# Recognition of RimM by an antibody Fv

The target is ribosome maturation factor RimM from Bacteroidota, possibly a single domain of it. All structures and effects on binding described here come from computation, and none from experiment.

Target sequence: MDKKDYYFLGKITKTSGFNGNLMFFFDVDDTTPYIDLEAVFVELGAKGFIPFVIEKISFRHNNTAIVKLADIETNEDAVSLIGCDLFLPLAFLPPLKGKKFYFHEIMGFSIIDKNQGDIGFVTDVLDNTSQPVFVINKDNDEILVPMTDEIILNVDRENKVIEIEAPEGLIDIYLNK

Starting design: VH: QVQLVQSGAEVKKPGSSVKVSCKASGGRFRFAEYSWVRQAPGQGLEWMGSIIPILGSPNYAQKFQGRVTITADESTSTAYMELSSLRSEDTAVYYCARAKAIRFAHWGQGTLVTVSS VL: DIQMTQSPSSVSASVGDRVTITCRASQGIDDFLNWYQQKPGKAPKLLIYAASNLESGVPSRFSGSGSGTDFTLTISSLQPEDFATYYCQQSYIDYTFGQGTKVEIK

Predicted starting complex, target first:
């Protein structure tokens, strides 16, 4: 499993008590999706991401939680994990609804423009500006479309299609101009 | 408690395939790493590959790449190992093991596969 | 691949003897080293993990030490039930077992 198939969740910061409980820090904007988290992947050196089942998780303030991991029964076992980074598979990300999506989620989606029809597949998102932009490839052409609420009409996750209505002439700039 | 129960012994001809099952109980199947380890008569232990069921993508030892297929069925909590193009040197006991982190704390009883003409 | 070389390949010892088995990795593996005991006709049994940690239920006469490339399993006072073959295993990159060390009690 490639490292690119995971996202960083946070870090194990210390033990909690003497019976193998751990303190997790969640490096996320909102901890609500994780209140019933069942498992987490811990990065163990060169071995990579190792799954641990969560037996119990109790959130506190400041994005921290007290966690009991299965198979971590002694304080010595718990201490060995302090400082390790936490990851989850991208497939574990909380599903977004409507027009909201994760950039990785939409890679390979077809873009269907209301006026121009199928204009290709998403191959990248340019996110280094104030306005994210779809990078769409059709044959040898690369089409750039701003990701705005006005342009995006619908996100069909089941069929992997994003319906858009691009401003008149925009798509033509990238095709036969 | 975690238990691993493997399918029964098999006798196979050279050139055929064998598929060994490993049914897990007493733990959370989909989130654990399951490995296959074989041992030829009078020989040592040899890791063949592993799978984490929720990820679905197996990891194979280089020696077995191309001949081994490791799969998992979450609905039955069963891991499988299939070895193709069997030869006499594939005669061995095949073990499944469930990792406790990165150590093999739980082992199946073993499955003897005999390859003979 | 990381190769694991055990020494000796076999040892004969008396009950009460101190037995030492070594394991050498072909490259540094930090403390990602496990030890297993296997009796004839049985699956392996985990003894030591992370080079020196005793698995639950394992007698305290077993101990492990080492880091990097050189590791040692010690049985401080050999008992009749310790007749078995012992394997080291690296878990640093995938898994590799040593070739085994057979302990025979005279």
């Amino acid at each position: 499993m490639d490292k690119k198939d995971y996202y960083f969740l946070g870090k194990i910061t210390k033990t909690s008590g003497f019976n193998g409980n751990l303190m997790f820090f969640f490096d996320v904007d909102d901890t609500t999706p994780y209140i019933d988290l069942e498992a987490v992947f811990v990065e163990l050196g060169a071995k990579g991401f190792i799954p641990f089942v969560i037996e119990k998780i109790s959130f506190r303030h400041n994005n921290t939680a007290i966690v009991k991991l299965a198979d971590i029964e002694t304080n010595e076992d718990a201490v060995s994990l302090i400082g390790c980074d936490l990851f989850l598979p991208l497939a574990f990300l909380p599903p977004l609804k409507g027009k909201k999506f994760y950039f990785h989620e939409i890679m390979g989606f077809s873009i269907i423009d209301k006026n121009q029809g199928d204009i290709g597949f998403v191959t990248d998102v340019l996110d280094n500006t104030s306005q994210p932009v779809f990078v769409i490839n059709k044959d040898n052409d690369e089409i750039l479309v701003p990701m705005t609420d006005e342009i995006i009409l619908n996100v069909d996750r089941e069929n992997k299609v994003i319906e858009i209505e691009a401003p008149e002439g925009l798509i033509d700039i990238y095709l036969n101009k | 408690q975690v238990q691993l129960v493997q399918s029964g012994a098999e006798v196979k001809k050279p050139g055929s395939s064998v598929k060994v099952s490993c049914k897990a109980s007493g733990g959370r199947f989909r989130f654990a790493e399951y490995s296959w380890v074989r041992q030829a008569p009078g020989q040592g232990l040899e890791w063949m590959g592993s799978i984490i069921p929720i990820l679905g993508s197996p990891n194979y030892a280089q020696k077995f790449q191309g001949r081994v297929t490791i799969t998992a069925d979450e609905s039955t909590s069963t891991a499988y190992m299939e070895l193709s193009s069997l030869r006499s040197e594939d005669t061995a006991v095949y073990y499944c093991a469930r990792a406790k982190a990165i150590r093999f704390a739980h082992w199946g009883q073993g499955t003897l596969v005999t390859v003979s003409s | 691949d990381i190769q694991m070389t055990q020494s000796p390949s076999s040892v004969s010892a008396s009950v009460g003897d101190r037995v030492t088995i070594t394991c050498r990795a072909s490259q540094g593996i930090d403390d990602f080293l496990n030890w297993y005991q296997q009796k004839p006709g049985k699956a392996p049994k985990l003894l030591i993990y992370a080079a020196s940690n005793l698995e639950s239920g394992v007698p305290s006469r077993f101990s492990g030490s080492g880091s990097g490339t050189d590791f040692t399993l010690t049985i401080s006072s050999l008992q009749p039930e310790d007749f078995a073959t012992y394997y080291c295993q690296q878990s640093y990159i995938d898994y590799t077992f040593g070739q085994g060390t057979k302990v025979e009690i005279k």

The prefixes H: and L: mark the binder's heavy and light chains, and residues without a prefix belong to the target. Numbering runs sequentially along each chain and follows no antibody scheme.

The starting design lies across a partly hydrophobic surface with several acidic residues. H:Phe31 and CDR-H2 cover a patch that includes Ala39, Phe41, Pro51 and Phe92, while H:Arg28 pairs with Glu38. CDR-H3 rests on the strand residues Ile50 and Phe52. CDR-L1 and CDR-L3 gather around Lys47, and the framework residue L:Tyr49 hydrogen-bonds to Asp77 in a helix.

## Variant 1: H:p.Ile102Lys

With H:p.Ile102Lys, the predicted association with the target deteriorates sharply. In the parent, this CDR-H3 isoleucine lies against Lys47 and Ile50. The variant has no reliable pose, but a positive charge beside Lys47 is a plausible liability. The starting design remains the parent.

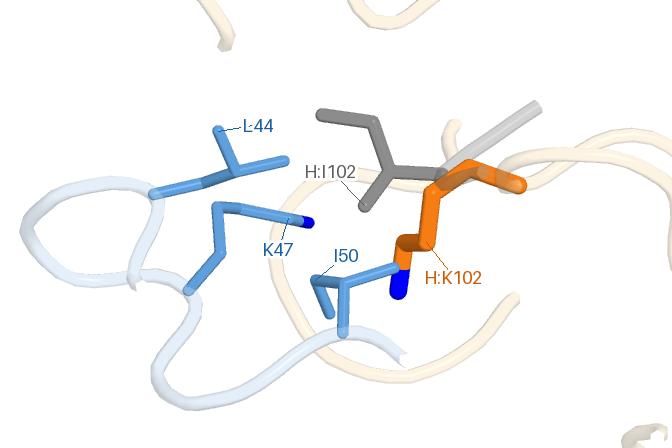
H:p.Ile102Lys near Leu44, Lys47 and Ile50, with the old side chain gray, the new one orange and target residues blue. Here and below, any dashes link polar atoms that lie close in one sampled model; the text goes by what most predictions agree on, which may be fewer bonds.

## Variant 2: H:p.Leu55Val/L:p.Phe32Tyr

If the binder undergoes H:p.Leu55Val/L:p.Phe32Tyr, its complex is expected to form more readily. H:Leu55 touches Met1, Phe41 and Pro89, whereas the shorter valine keeps only Phe41. In CDR-L1, tyrosine preserves the phenylalanine's contact with Lys47, reaches Leu44 and hydrogen-bonds to its backbone. The added hydroxyl may help, but neither substitution can be credited alone. This variant becomes the parent.

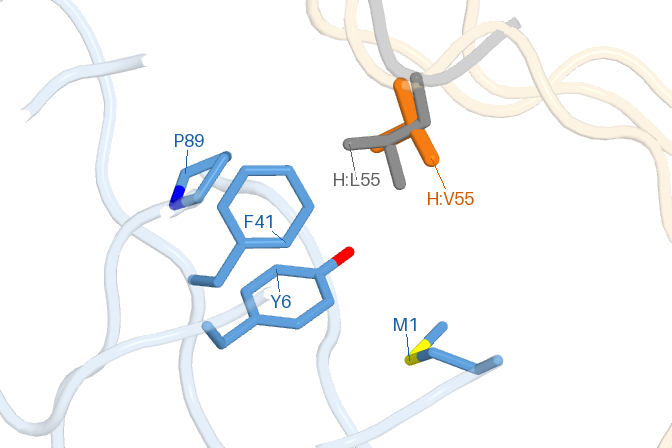
H:p.Leu55Val among the target's Met1, Tyr6, Phe41 and Pro89.

## Variant 3: L:p.Asp94Ser

Computed for L:p.Asp94Ser: essentially unaltered binding. This CDR-L3 position hydrogen-bonds to Lys47 through its backbone, which probably explains why serine can stand in for aspartate. Elsewhere, L:Ile93 meets Ala46, and L:Tyr32 loses its bond to Leu44. The substitution is not carried forward.

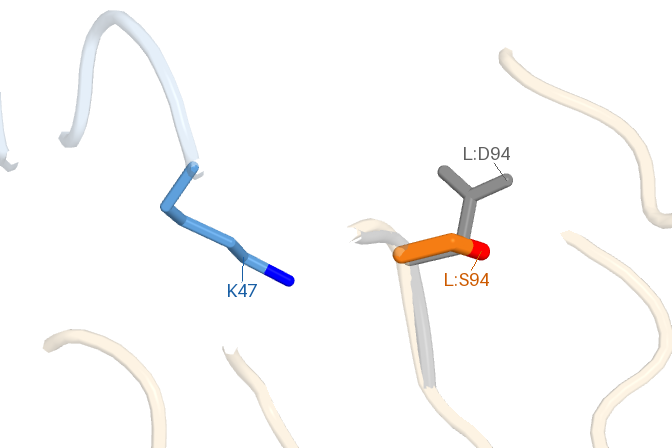
L:p.Asp94Ser beside the target's Lys47.

## Variant 4: L:p.Tyr49Phe/L:p.Tyr95Ile

With L:p.Tyr49Phe/L:p.Tyr95Ile, the modelled association weakens greatly. Phenylalanine lacks the hydroxyl that links L:Tyr49 to Asp77. Isoleucine removes both the ring that L:Tyr95 lays against Lys47 and the group that hydrogen-bonds to it. Either loss could matter, and the variant's placement is too uncertain to reveal new contacts. The parent is retained.

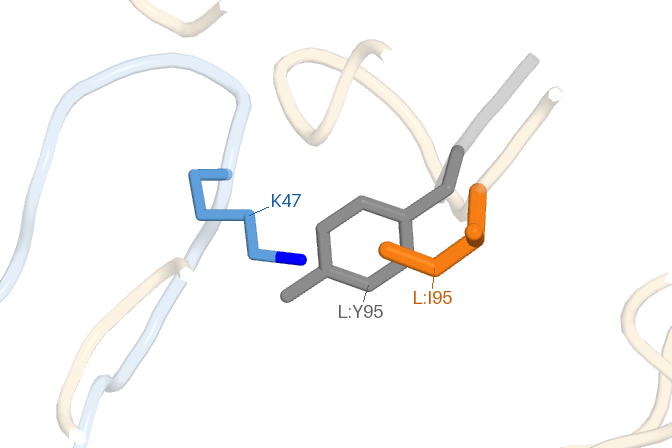
L:p.Tyr95Ile next to the target's Lys47.

## Variant 5: L:p.Tyr49Thr/L:p.Ser91Asn

If the binder undergoes L:p.Tyr49Thr/L:p.Ser91Asn, its complex is predicted to form far less readily. Threonine has a hydroxyl but is probably too short to reach Asp77. L:Ser91 only grazes Lys47, and a larger asparagine might crowd it. No dependable structure emerges to check either idea, and the parent stands.

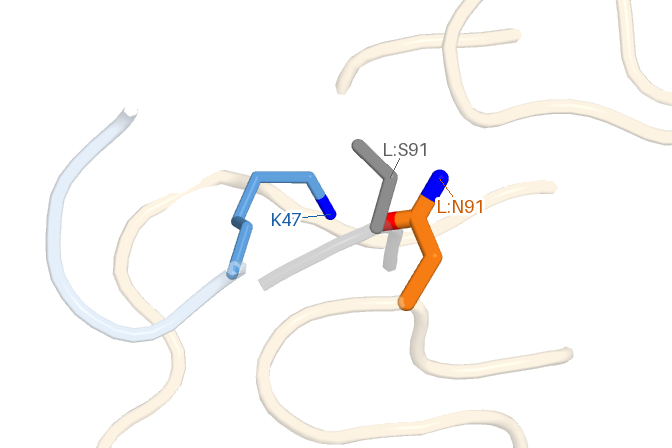
L:p.Ser91Asn near the target's Lys47.

## Variant 6: H:p.Ile54Leu/L:p.Tyr32Asn

Computed for H:p.Ile54Leu/L:p.Tyr32Asn: much weaker binding. H:Ile54 rests on Phe92, and leucine offers similar hydrophobicity in a different shape. Asparagine lacks the broad ring with which L:Tyr32 spans Leu44 and Lys47. That is the larger chemical change, but the effects are not separated and the binding mode is unresolved. Neither substitution is kept.

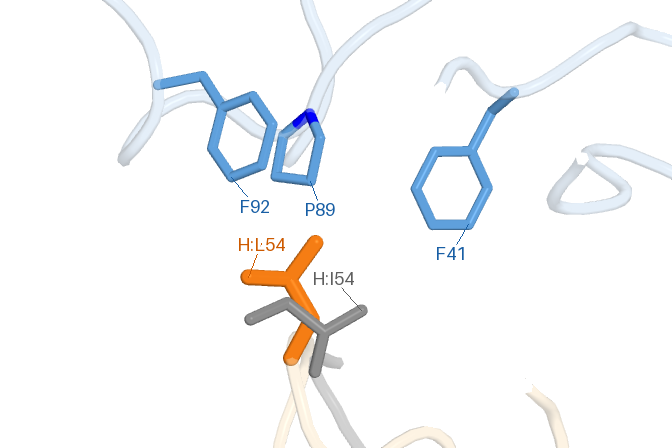
H:p.Ile54Leu with the target's Phe41, Pro89 and Phe92.

## Variant 7: H:p.Phe31His/H:p.Lys100Glu

With H:p.Phe31His/H:p.Lys100Glu, the predicted association deteriorates severely. In the parent, H:Phe31 nestles among Glu38, Ala39, Val53 and Phe92, while H:Lys100 lies along Asp71 and forms a salt bridge with Glu73. The variant cannot be placed with confidence. Histidine may be too polar for its site, and glutamate would presumably repel the acidic loop. The parent is unchanged.

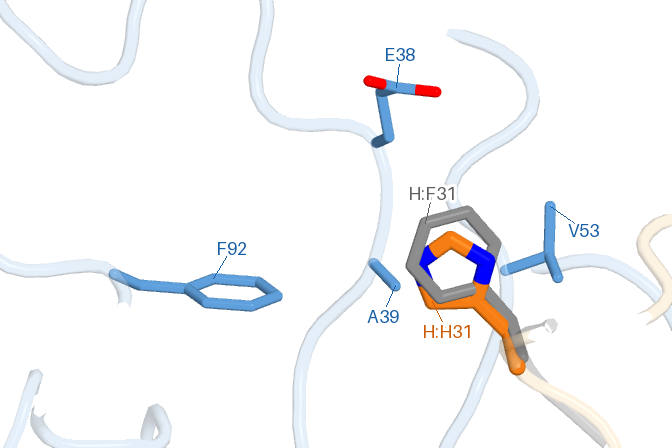
H:p.Phe31His, with the variant laid onto the parent's pose, among Glu38, Ala39, Val53 and Phe92.

## Variant 8: H:p.Arg28Leu/L:p.Asp94Phe

If the binder undergoes H:p.Arg28Leu/L:p.Asp94Phe, its complex is expected to form much less readily. H:Leu28 still touches Val53 but cannot replace the arginine's salt bridge with Glu38. L:Phe94 makes no lasting contact, and Lys47 loses its hydrogen bonds to that position, to L:Tyr92 and to L:Tyr95. The bond from L:Tyr32 to Leu44 also disappears. The bulky ring may disturb CDR-L3, although the lost charge pair could matter as much. The parent is kept.

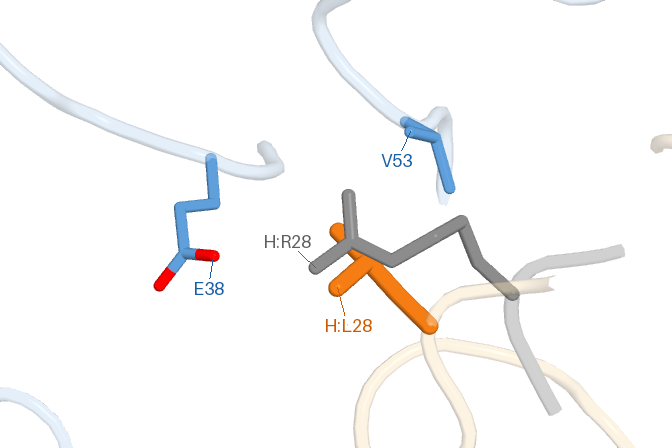
H:p.Arg28Leu beside the target's Glu38 and Val53.

## Variant 9: L:p.Tyr49Trp

Computed for L:p.Tyr49Trp: far weaker binding. This substitution isolates the framework position facing Asp77 and suggests that an aromatic ring is not enough there. The model yields no trustworthy pose, but the larger indole probably cannot reproduce the fit and hydrogen-bond geometry of tyrosine. L:Tyr49 stays.

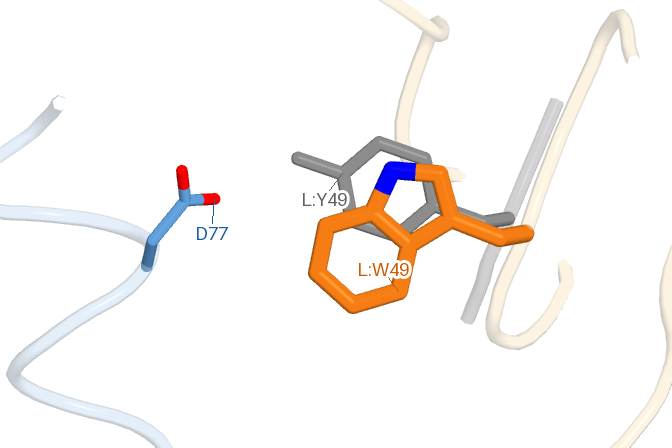
L:p.Tyr49Trp near the target's Asp77.

## Variant 10: H:p.Ala101Pro/L:p.Tyr32Phe

With H:p.Ala101Pro/L:p.Tyr32Phe, the association seems to deteriorate in the model. Proline contacts Phe52 as alanine does. L:Phe32 touches Leu44 but loses the backbone hydrogen bond and the contact with Lys47, and L:Tyr95 no longer bonds to Lys47. The cause may be the missing hydroxyl, a stiffened CDR-H3 or both. The parent continues unchanged.

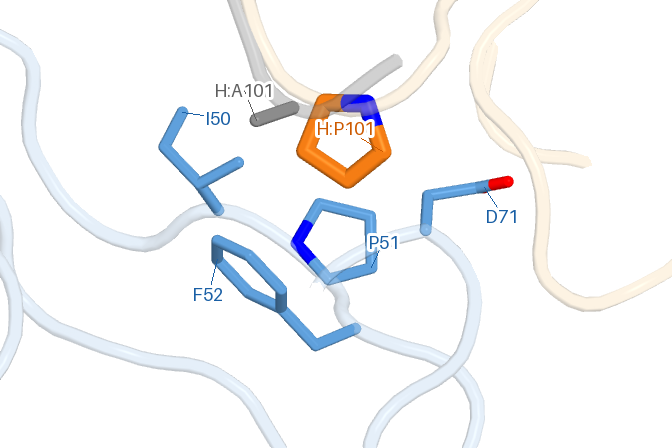
H:p.Ala101Pro with the target's Ile50, Pro51, Phe52 and Asp71.

## Variant 11: L:p.Asn53Arg

If the binder undergoes L:p.Asn53Arg, its complex is predicted to form more readily. The CDR-L2 asparagine scarcely reaches Glu76 and Asp77. Arginine lies against Glu76 and forms salt bridges with Glu76 and Asp77, so its length and positive charge appear to suit this acidic helix. The variant becomes the parent.

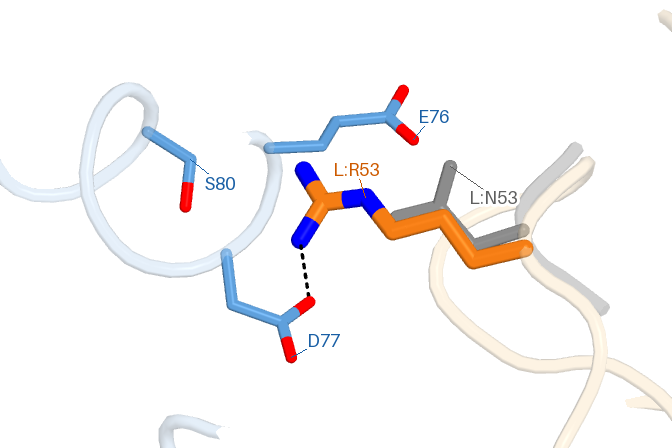
L:p.Asn53Arg beside the target's Glu76, Asp77 and Ser80.

## Variant 12: H:p.Lys100Ser/L:p.Ser56Tyr

Computed for H:p.Lys100Ser/L:p.Ser56Tyr: much weaker binding. H:Ser100 stays against Asp71 and hydrogen-bonds to it, but the salt bridge with Glu73 is gone. L:Ser56 only brushes Glu73, and tyrosine there finds no stable partner. Meanwhile H:Ile52 gains contact with Met1, and H:Phe31 leaves Val53. Loss of the positive charge is a likely contributor, though it is not tested alone. The parent is retained.

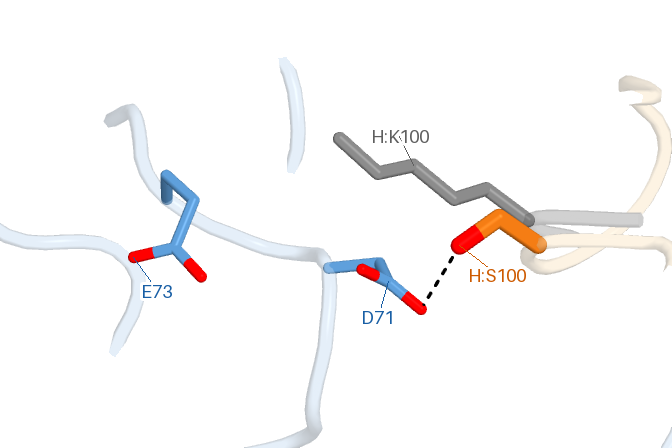
H:p.Lys100Ser near the target's Asp71 and Glu73.

## Variant 13: H:p.Phe31Ile/L:p.Tyr49Met

With H:p.Phe31Ile/L:p.Tyr49Met, the predicted association falls off steeply. Both substitutions exchange a ring for a nonaromatic hydrophobic side chain. Isoleucine may poorly fill the site bounded by Glu38, Ala39, Val53 and Phe92, and methionine cannot donate a hydrogen bond to Asp77. The new contacts remain undetermined, and neither change is adopted.

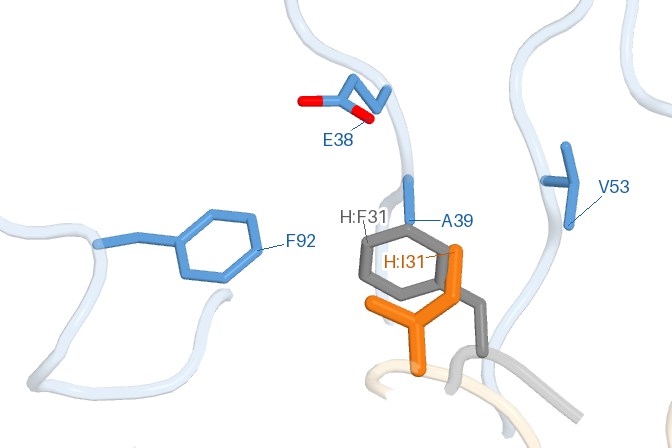
H:p.Phe31Ile among the target's Glu38, Ala39, Val53 and Phe92.

## Variant 14: H:p.Ile102Lys

If the present parent undergoes H:p.Ile102Lys, its complex is expected to form less readily. The penalty is milder than in variant 1, and a pose is now available. Lysine keeps Ile50 but trades Lys47 for Leu44, while L:Tyr32 and L:Tyr92 gain contacts with Gly45. Lys47 loses its hydrogen bonds to L:Asp94 and L:Tyr95, and H:Lys100 loses its salt bridge with Glu73. This rearrangement is consistent with charge repulsion near Lys47. Isoleucine stays.

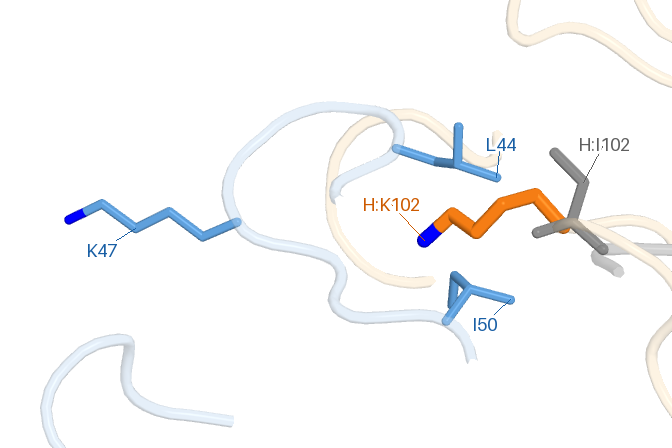
H:p.Ile102Lys with the target's Leu44, Lys47 and Ile50.

## Variant 15: L:p.Ser91Gly/L:p.Tyr92Asp

Computed for L:p.Ser91Gly/L:p.Tyr92Asp: weaker binding. Glycine, like serine, hardly meets Lys47. L:Asp92 makes a main-chain hydrogen bond with Lys47 but gives up the tyrosine's packing against Ala46, and L:Asp94 loses its bond to Lys47. Reduced packing or a more flexible loop may be responsible. The parent stands.

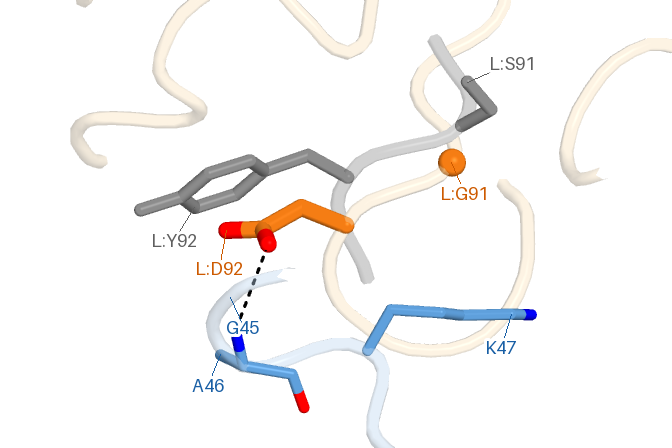
L:p.Ser91Gly/L:p.Tyr92Asp beside the target's Gly45, Ala46 and Lys47.

## The design with H:p.Leu55Val/L:p.Phe32Tyr/L:p.Asn53Arg

Variant 11 is the best design overall. Its interface is modelled with confidence, and its predicted binding is far better than that of the starting design.

Final sequence: VH: QVQLVQSGAEVKKPGSSVKVSCKASGGRFRFAEYSWVRQAPGQGLEWMGSIIPIVGSPNYAQKFQGRVTITADESTSTAYMELSSLRSEDTAVYYCARAKAIRFAHWGQGTLVTVSS VL: DIQMTQSPSSVSASVGDRVTITCRASQGIDDYLNWYQQKPGKAPKLLIYAASRLESGVPSRFSGSGSGTDFTLTISSLQPEDFATYYCQQSYIDYTFGQGTKVEIK

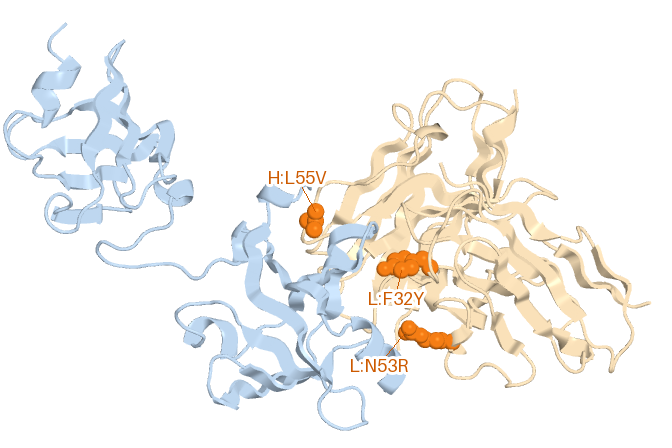
The whole final complex, with the target pale blue, the binder pale orange and side chains that differ from the start as orange spheres.

## What RimM asks of a binder

The predictions favor long, positive side chains facing the acidic residues: H:Arg28 at Glu38, H:Lys100 at Asp71 and Glu73, and L:Arg53 at Glu76 and Asp77. Only the last is supported by a single substitution. They also favor keeping L:Tyr49 on Asp77, since every variant that replaces it fares far worse, although only tryptophan is tested alone.

On the hydrophobic surface, the favored design uses the ring of H:Phe31 and the aliphatic side chains of H:Ile52, H:Ile54, H:Val55, H:Ala101 and H:Ile102. Around Ala46 and Lys47 it places L:Tyr32, L:Tyr92 and L:Tyr95. The hydrogen bond from L:Tyr32 to Leu44 is absent from the final model and so appears dispensable. L:Asp94 binds through its backbone and tolerates serine.

The predictions disfavor lysine in place of H:Ile102, next to Lys47. On the less direct evidence of paired substitutions, they also argue against removing interface rings, giving up the positive charges, or putting a bulky side chain in place of L:Asp94.